# Side-chain swaps in a minibinder against pimeloyl-ACP methyl ester carboxylesterase

The target is pimeloyl-ACP methyl ester carboxylesterase, or possibly one domain of it. Its binding site spans helices and loops, and combines nonpolar side chains with an arginine and several acidic residues. All structures and effects described here are computed predictions, with no experimental test behind them.

Target sequence: MAVFVLIHGGGSTAWDWHLVGPLLEASGHEVVAVDLPIEDAAAGLEDYTRAVTEAVGDAQHTIVVGHSLGGFTAPLVCEELHSDGLVYLSAMIPMPGETFGAWWTNTGHDRETIPDEPYFNLVPDDLAQEATERERDQQGAWMSGPWPGKHPDVPTLGILCRDDLFFPPRFMRRQVRDRLGTEPVEIPGGHYATLSNPDAVATALNDFARQISGSG

Starting binder sequence: MKLDPDNEEDKKEAKDRFKNMFELSKGGWVPTNKAKLEFREIKKVYEKGELFDVSDEEYEEMVRRYR

The predicted pose of the binder on its target:
């Protein structure tokens, strides 16, 4: 049994996990997913981290999952909680001292190559509409500052989504290899595989949890 | 979001939202579909002669990115 700590991406909410969460619970895990205080112009990554760690409390055996922009928060949460594992799901993987803008340059992902509708391909129309309606106004003052974290010294998994138009597979393989030194797990789905293929996401997460506990 | 270009509170909101969108775009943010729709409302305020604190080139870059 693990406690999955699920970190949403930019402009988003904990609702992103509403299909994955129950699948993890059905496998005997606990789930924590909260809204980060992204609408607060005074909040930075430290405040996002605190919102998560306060919701987790004293829970043990945590596995932190960062989706997309949540990759800037997830490793900070992982360090603070002394988690058993870290997962980057279609996520940015920052380096110590790197700004959000430098991440684009340093990883070589040219945002000019991203198509106009890169997020919700393969997501059922009603879910894509609800995700759009739930979107929040992301504040970004923290993005110009250096990333304050480091890569946690724990088992770490990169997951890429084969149909991701925002972070395509070729890019994600390069980022995961370069920054984690590992091969990503590849699953079907677009950038929001949490909505387009929640079963594949849950399966990859459950497999990782078994690997961690079998190794431990 | 609907903004009335003649309403003072809406003009202030447009300027504040544009400032955040501009900072995000400078930092590498890729706008969502919802943000593009919201930007259309902000453009109405700008095009009615409200001055946002950016150059014409910076504004045209934002129009292109939020297209």
């Amino acid at each position: 049994m693990a406690v999955f700590v699920l970190i949403h991406g930019g402009g988003s909410t904990a609702w992103d996990w509403h299909l994955v969460g129950p699948l993890l619970e059905a496998s005997g895990h606990e789930v924590v997913a909260v809204d980060l205080p992204i609408e607060d112009a005074a909040a930075g990554l430290e405040d996002y981290t605190r919102a998560v760690t306060e919701a987790v409390g004293d829970a043990q055996h945590t596995i932190v999952v960062g989706h997309s922009l949540g990759g800037f928060t997830a490793p900070l949460v992982c360090e603070e909680l002394h988690s058993d594992g870290l997962v980057y799901l279609s996520a940015m993987i920052p380096m110590p001292g790197e700004t959000f803008g430098a991440w684009w340059t340093n990883t070589g992902h040219d945002r000019e190559t991203i198509p106009d509708e890169p997020y919700f391909n393969l997501v059922p129309d009603d879910l894509a509409q609800e995700a759009t309606e739930r979107e929040r106004d992301q504040q970004g003052a923290w993005m110009s500052g250096p990333w304050p974290g480091k890569h946690p010294d724990v088992p770490t998994l990169g997951i890429l989504c084969r149909d991701d138009l925002f972070f395509p597979p070729r890019f994600m393989r390069r980022q995961v290899r370069d920054r984690l030194g590992t091969e990503p797990v590849e699953i079907p789905g677009g950038h929001y595989a949490t909505l387009s293929n929640p079963d594949a996401v849950a399966t990859a997460l459950n497999d990782f949890a078994r690997q961690i506990s079998g190794s431990g | 979001m609907k903004l009335d270009p003649d309403n003072e509170e809406d003009k202030k909101e447009a300027k504040d939202r544009f400032k955040n969108m501009f900072e995000l775009s400078k930092g590498g943010w890729v706008p969502t579909n919802k943000a593009k729709l919201e930007f259309r409302e902000i453009k109405k305020v700008y095009e009615k002669g409200e001055l946002f604190d950016v150059s014409d080139e910076e504004y045209e870059e934002m129009v292109r990115r939020y297209r």

Each design makes one swap in the baseline, the best version of the 67-residue binder so far.

## Gly28Leu

Binder Gly28, in the loop after helix 1, forms backbone hydrogen bonds with target Trp104 and Arg111. Leucine is predicted to impair binding severely. The design has no reliable bound pose, but the loop may need glycine's small size or backbone freedom.

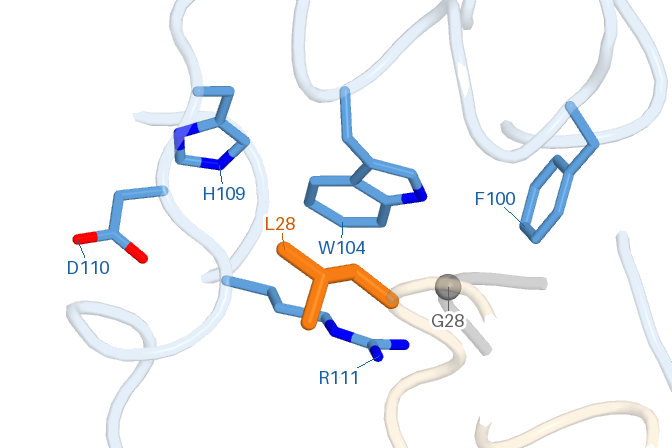
Gly28Leu laid onto the baseline pose, with the old residue gray, the new one orange and target residues, including Trp104 and Arg111, blue. Throughout, dashed lines are the polar contacts of just the one model drawn; a bond that most other predictions lack is treated as absent in the text.

## Val30Pro

In the same loop, Val30 rests against target Trp104, Arg111 and Phe166, and its backbone hydrogen-bonds to target Tyr119. The proline design is predicted to bind far worse. Its placement is uncertain; proline's rigid ring and missing amide hydrogen are plausible causes.

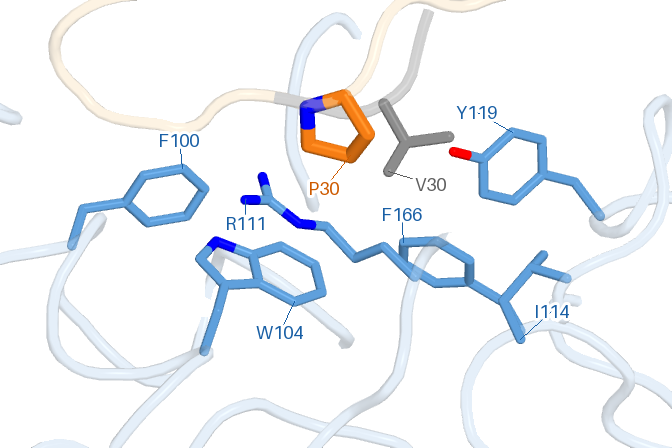
Val30Pro beside target Trp104, Arg111, Tyr119 and Phe166.

## Leu24Gln

Leu24, on binder helix 1, lies against target Met143. Glutamine is predicted to impair binding. It hydrogen-bonds to the backbone of target Gln138, and binder Asn33 gains contacts, but binder Asn20, Ser25 and Gly27 lose hydrogen bonds. A polar amide probably replaces leucine poorly beside methionine.

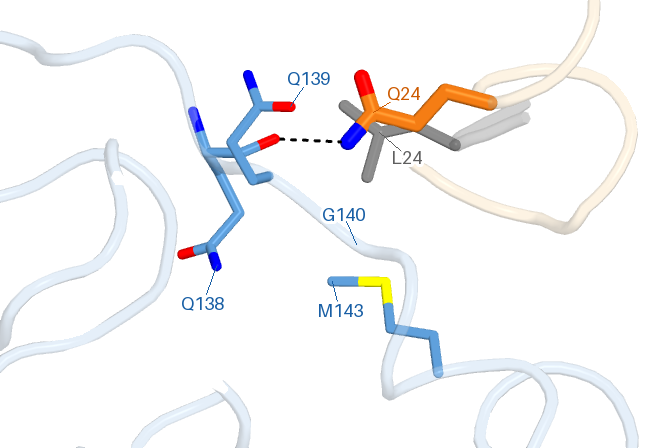
Leu24Gln near target Gln138 and Met143.

## Trp29Ala

The binder loop's Trp29 contacts target Gly10, Leu69, Phe100, Gln138 and Met143, with a backbone hydrogen bond to target Arg111. With alanine, predicted binding is much worse. No dependable pose emerges, presumably because a methyl group cannot fill the space of an indole ring.

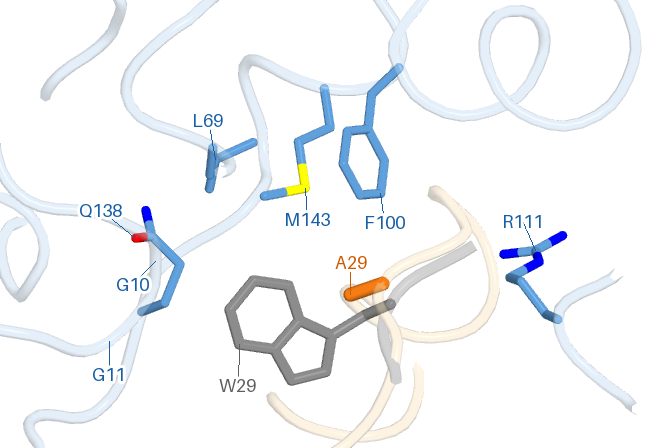
Trp29Ala among target Gly10, Leu69, Phe100 and Met143.

## Lys36Leu

From binder helix 2, Lys36 hydrogen-bonds to the backbone of target Asp116. Leucine is predicted to impair binding greatly. The bound arrangement is unresolved, though losing a hydrogen-bond donor and a positive charge beside an acidic loop could be responsible.

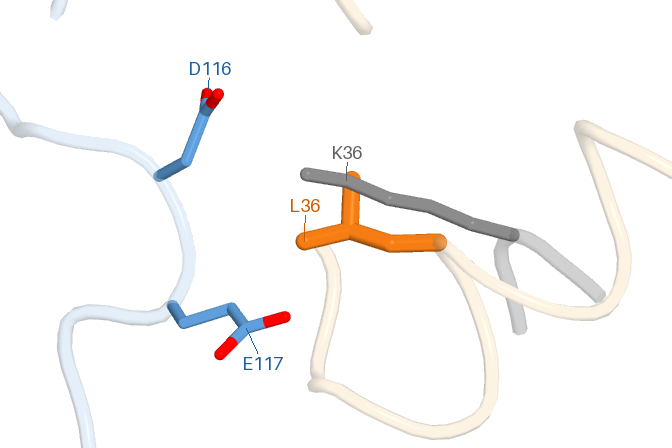
Lys36Leu beside target Asp116 and Glu117.

## Trp29Leu

This swap puts leucine in place of the binder tryptophan that reaches target Gly10, Leu69, Phe100, Gln138 and Met143. The design is predicted to bind far worse, leaving the starting sequence as the baseline. It cannot be placed reliably, which suggests that nonpolar character is insufficient without the ring's size and shape.

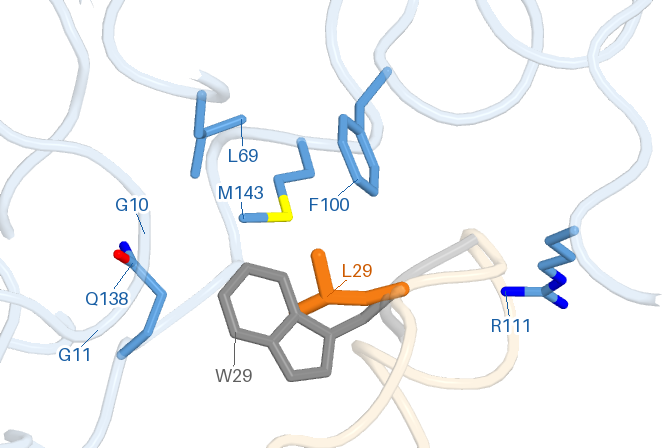
Trp29Leu laid onto the baseline pose near target Leu69, Phe100 and Met143.

## Asn33Arg

Asn33, on binder helix 2, only grazes target Asp116 and Glu117. Arginine is predicted to improve binding, and this design becomes the baseline. The new side chain lies against target Glu117 and forms a salt bridge with it, so added reach and complementary charge probably explain the gain.

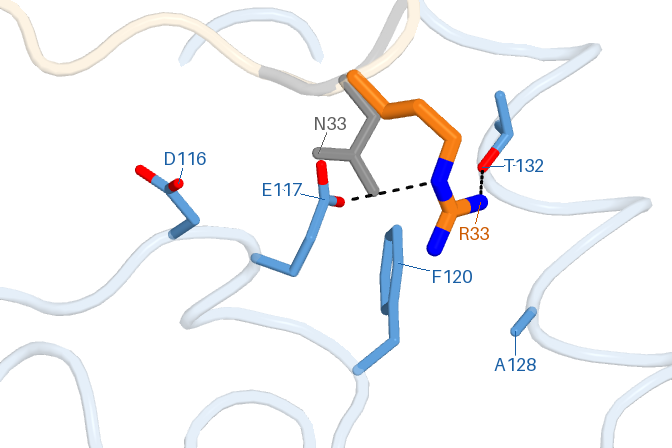
Asn33Arg near target Asp116, Glu117 and Thr132.

## Trp29Leu

Leucine now replaces binder Trp29 in the baseline carrying Arg33, where the ring touches target Gly10, Gln138 and Met143. Predicted binding is again much worse, and tryptophan stays. No trustworthy pose results; the added salt bridge apparently cannot compensate for the missing ring.

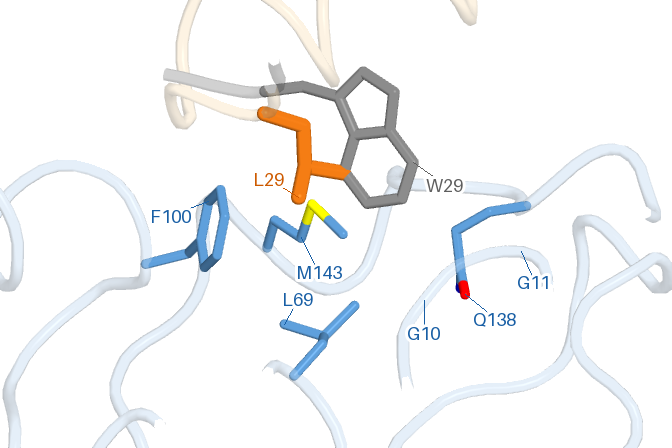
Trp29Leu among target Gly10, Gln138 and Met143.

## Gly27Leu

At the end of binder helix 1, Gly27 makes only marginal contact with target Phe100, Gly101 and Trp104 in this baseline. The leucine design is predicted to bind better and is carried forward. Leu27 settles against target Phe100, Met143 and Ser144, while binder Trp29 regains contact with target Leu69. The swap likely covers nonpolar surface that glycine leaves open.

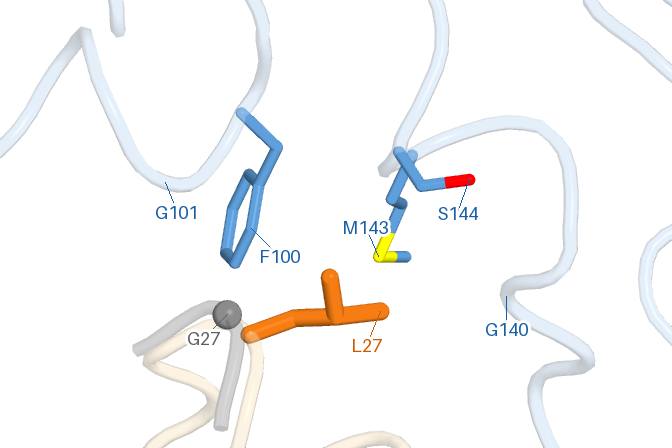
Gly27Leu beside target Phe100, Met143 and Ser144.

## Arg65Glu

Arg65, on binder helix 3, forms a salt bridge with target Glu112 but sits near the positive target Arg111. Glutamate leaves predicted binding essentially unchanged and is not adopted. It just brushes target Arg111, so the loss of an attraction may offset the relief of a repulsion.

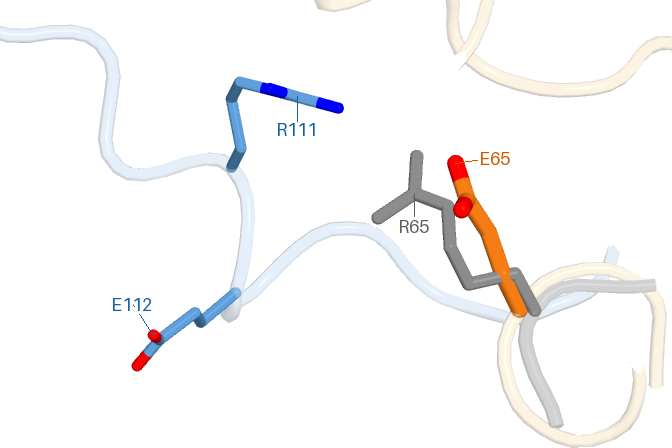
Arg65Glu near target Arg111 and Glu112.

## Gly28Asp

In the current baseline, binder Gly28 hydrogen-bonds through its backbone to target Arg111. Aspartate is predicted to impair binding sharply. It keeps that bond and adds packing and a salt bridge with the same arginine, so the contacts do not explain the result. As with leucine, the loop may need a conformation that favors glycine.

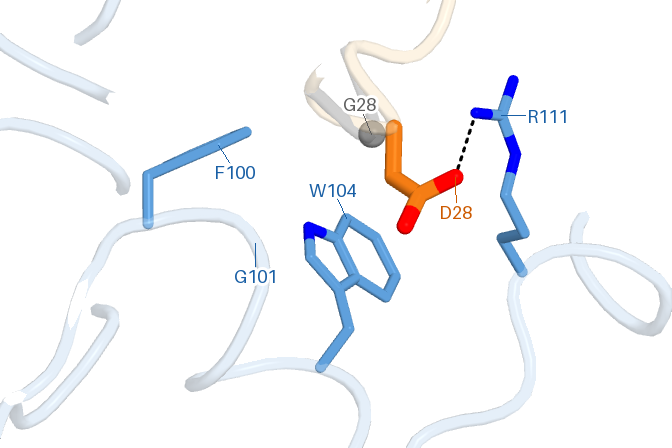
Gly28Asp beside target Trp104 and Arg111.

## Val30Pro

With Arg33 and Leu27 in the binder, Val30 still touches target Trp104, Arg111 and Phe166 and hydrogen-bonds to target Tyr119. Proline is predicted to make binding far worse here too. It retains the contacts with target Trp104 and Phe166 but loses the others, consistent with a backbone that can no longer donate a hydrogen bond.

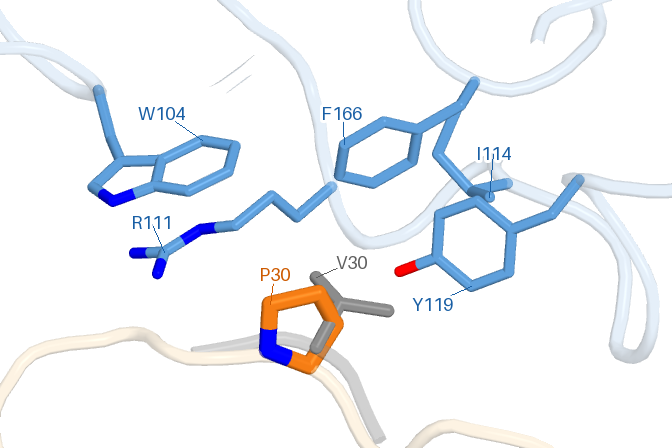
Val30Pro among target Trp104, Arg111, Tyr119 and Phe166.

## Arg33Ile

Binder Arg33 forms a salt bridge with target Glu117 and leans on target Thr132. The isoleucine design is predicted to bind worse, so arginine remains. Isoleucine touches the glutamate but cannot pair with its charge, which suggests that contact alone is not enough here.

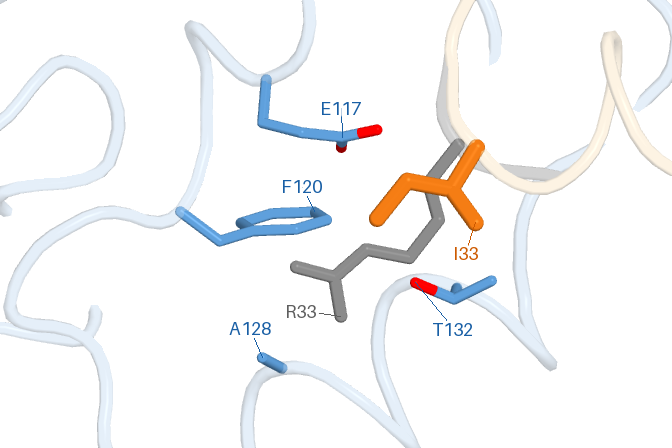
Arg33Ile near target Glu117, Phe120 and Thr132.

## Arg17Lys

Arg17, on binder helix 1, forms a salt bridge with target Asp137 in the starting design but scarcely reaches it in this baseline. Lysine is predicted to improve binding and joins the baseline. It restores the bridge, and binder Pro31 gains a backbone hydrogen bond to target Tyr119. These gains seem to outweigh hydrogen bonds lost by binder Asn20 and Lys34, and the approach of binder Glu38 to the similarly charged target Asp137.

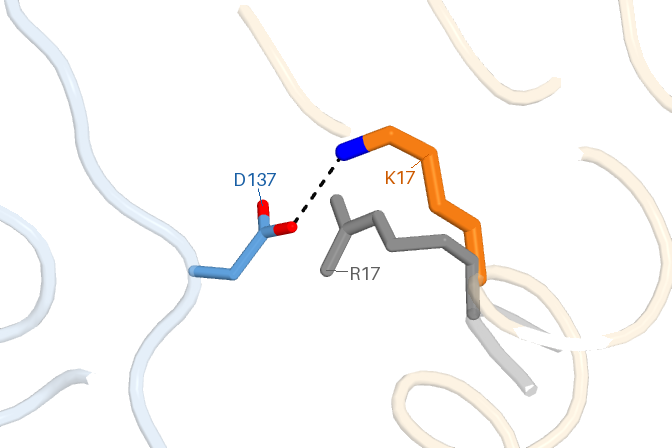
Arg17Lys beside target Asp137.

## Leu24Thr

Binder Leu24 still rests on target Met143. Swapping it for threonine is predicted to impair binding. Thr24 only skims target Gln138 and Gly140, and binder Leu27 loses contact with that glycine. Together with the glutamine design, this points to a preference for a sizable nonpolar side chain.

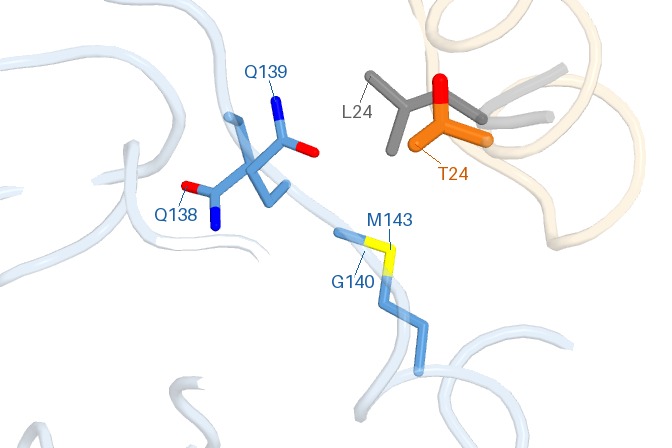
Leu24Thr near target Gln138, Gly140 and Met143.

## Lys34Thr

Lys34, on binder helix 2, lies along target Thr132 and Glu135 and hydrogen-bonds with the latter. With threonine, the design is predicted to bind far worse and is set aside. Thr34 hydrogen-bonds to both residues, but binder Leu27, Pro31 and Arg33 lose their respective packing, hydrogen bond and salt bridge with target Gly140, Tyr119 and Glu117. The shorter, uncharged side chain may shift how the whole binder sits.

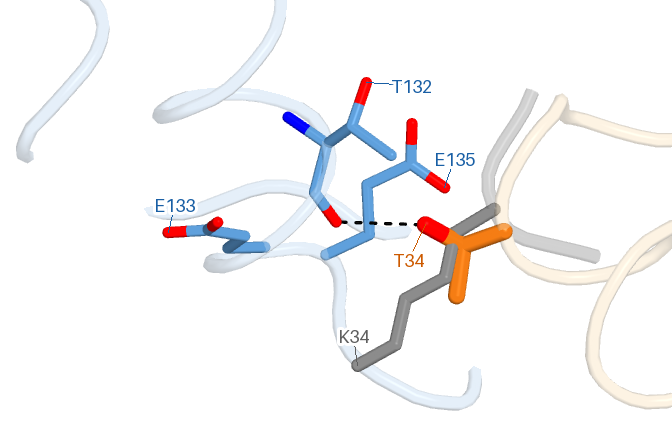
Lys34Thr beside target Thr132, Glu133 and Glu135.

## Arg17Lys, Gly27Leu and Asn33Arg together

The best design carries these three swaps and is predicted to bind far better than the start, with a confidently modelled interface.

Final binder sequence: MKLDPDNEEDKKEAKDKFKNMFELSKLGWVPTRKAKLEFREIKKVYEKGELFDVSDEEYEEMVRRYR

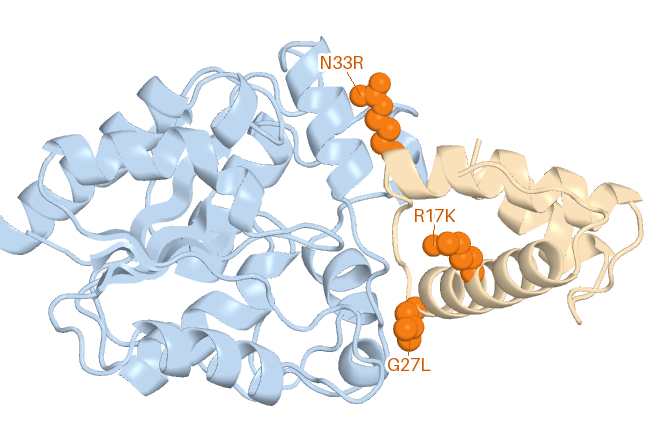
The final complex, with the target pale blue, the binder pale orange and the Arg17Lys, Gly27Leu and Asn33Arg side chains as orange spheres.

## What the target wants from a binder

The predictions favor a binder loop with glycine at 28, tryptophan at 29 against target Leu69 and Met143, and valine at 30 against target Trp104 and Phe166, its backbone free to bond with target Tyr119. Leucines at binder positions 24 and 27 extend the nonpolar contact around target Met143.

Around this core, they favor long, positive side chains: binder Lys17 at target Asp137, binder Arg33 at target Glu117, binder Lys34 along target Glu135, and binder Lys36 at the backbone of target Asp116. Binder position 65 tolerates either arginine or glutamate.

The predictions argue against replacing binder Gly28, shrinking Trp29, or placing proline at 30, polar residues at 24, or shorter, uncharged residues at 33, 34 and 36, even where a swap offers a new hydrogen bond or salt bridge.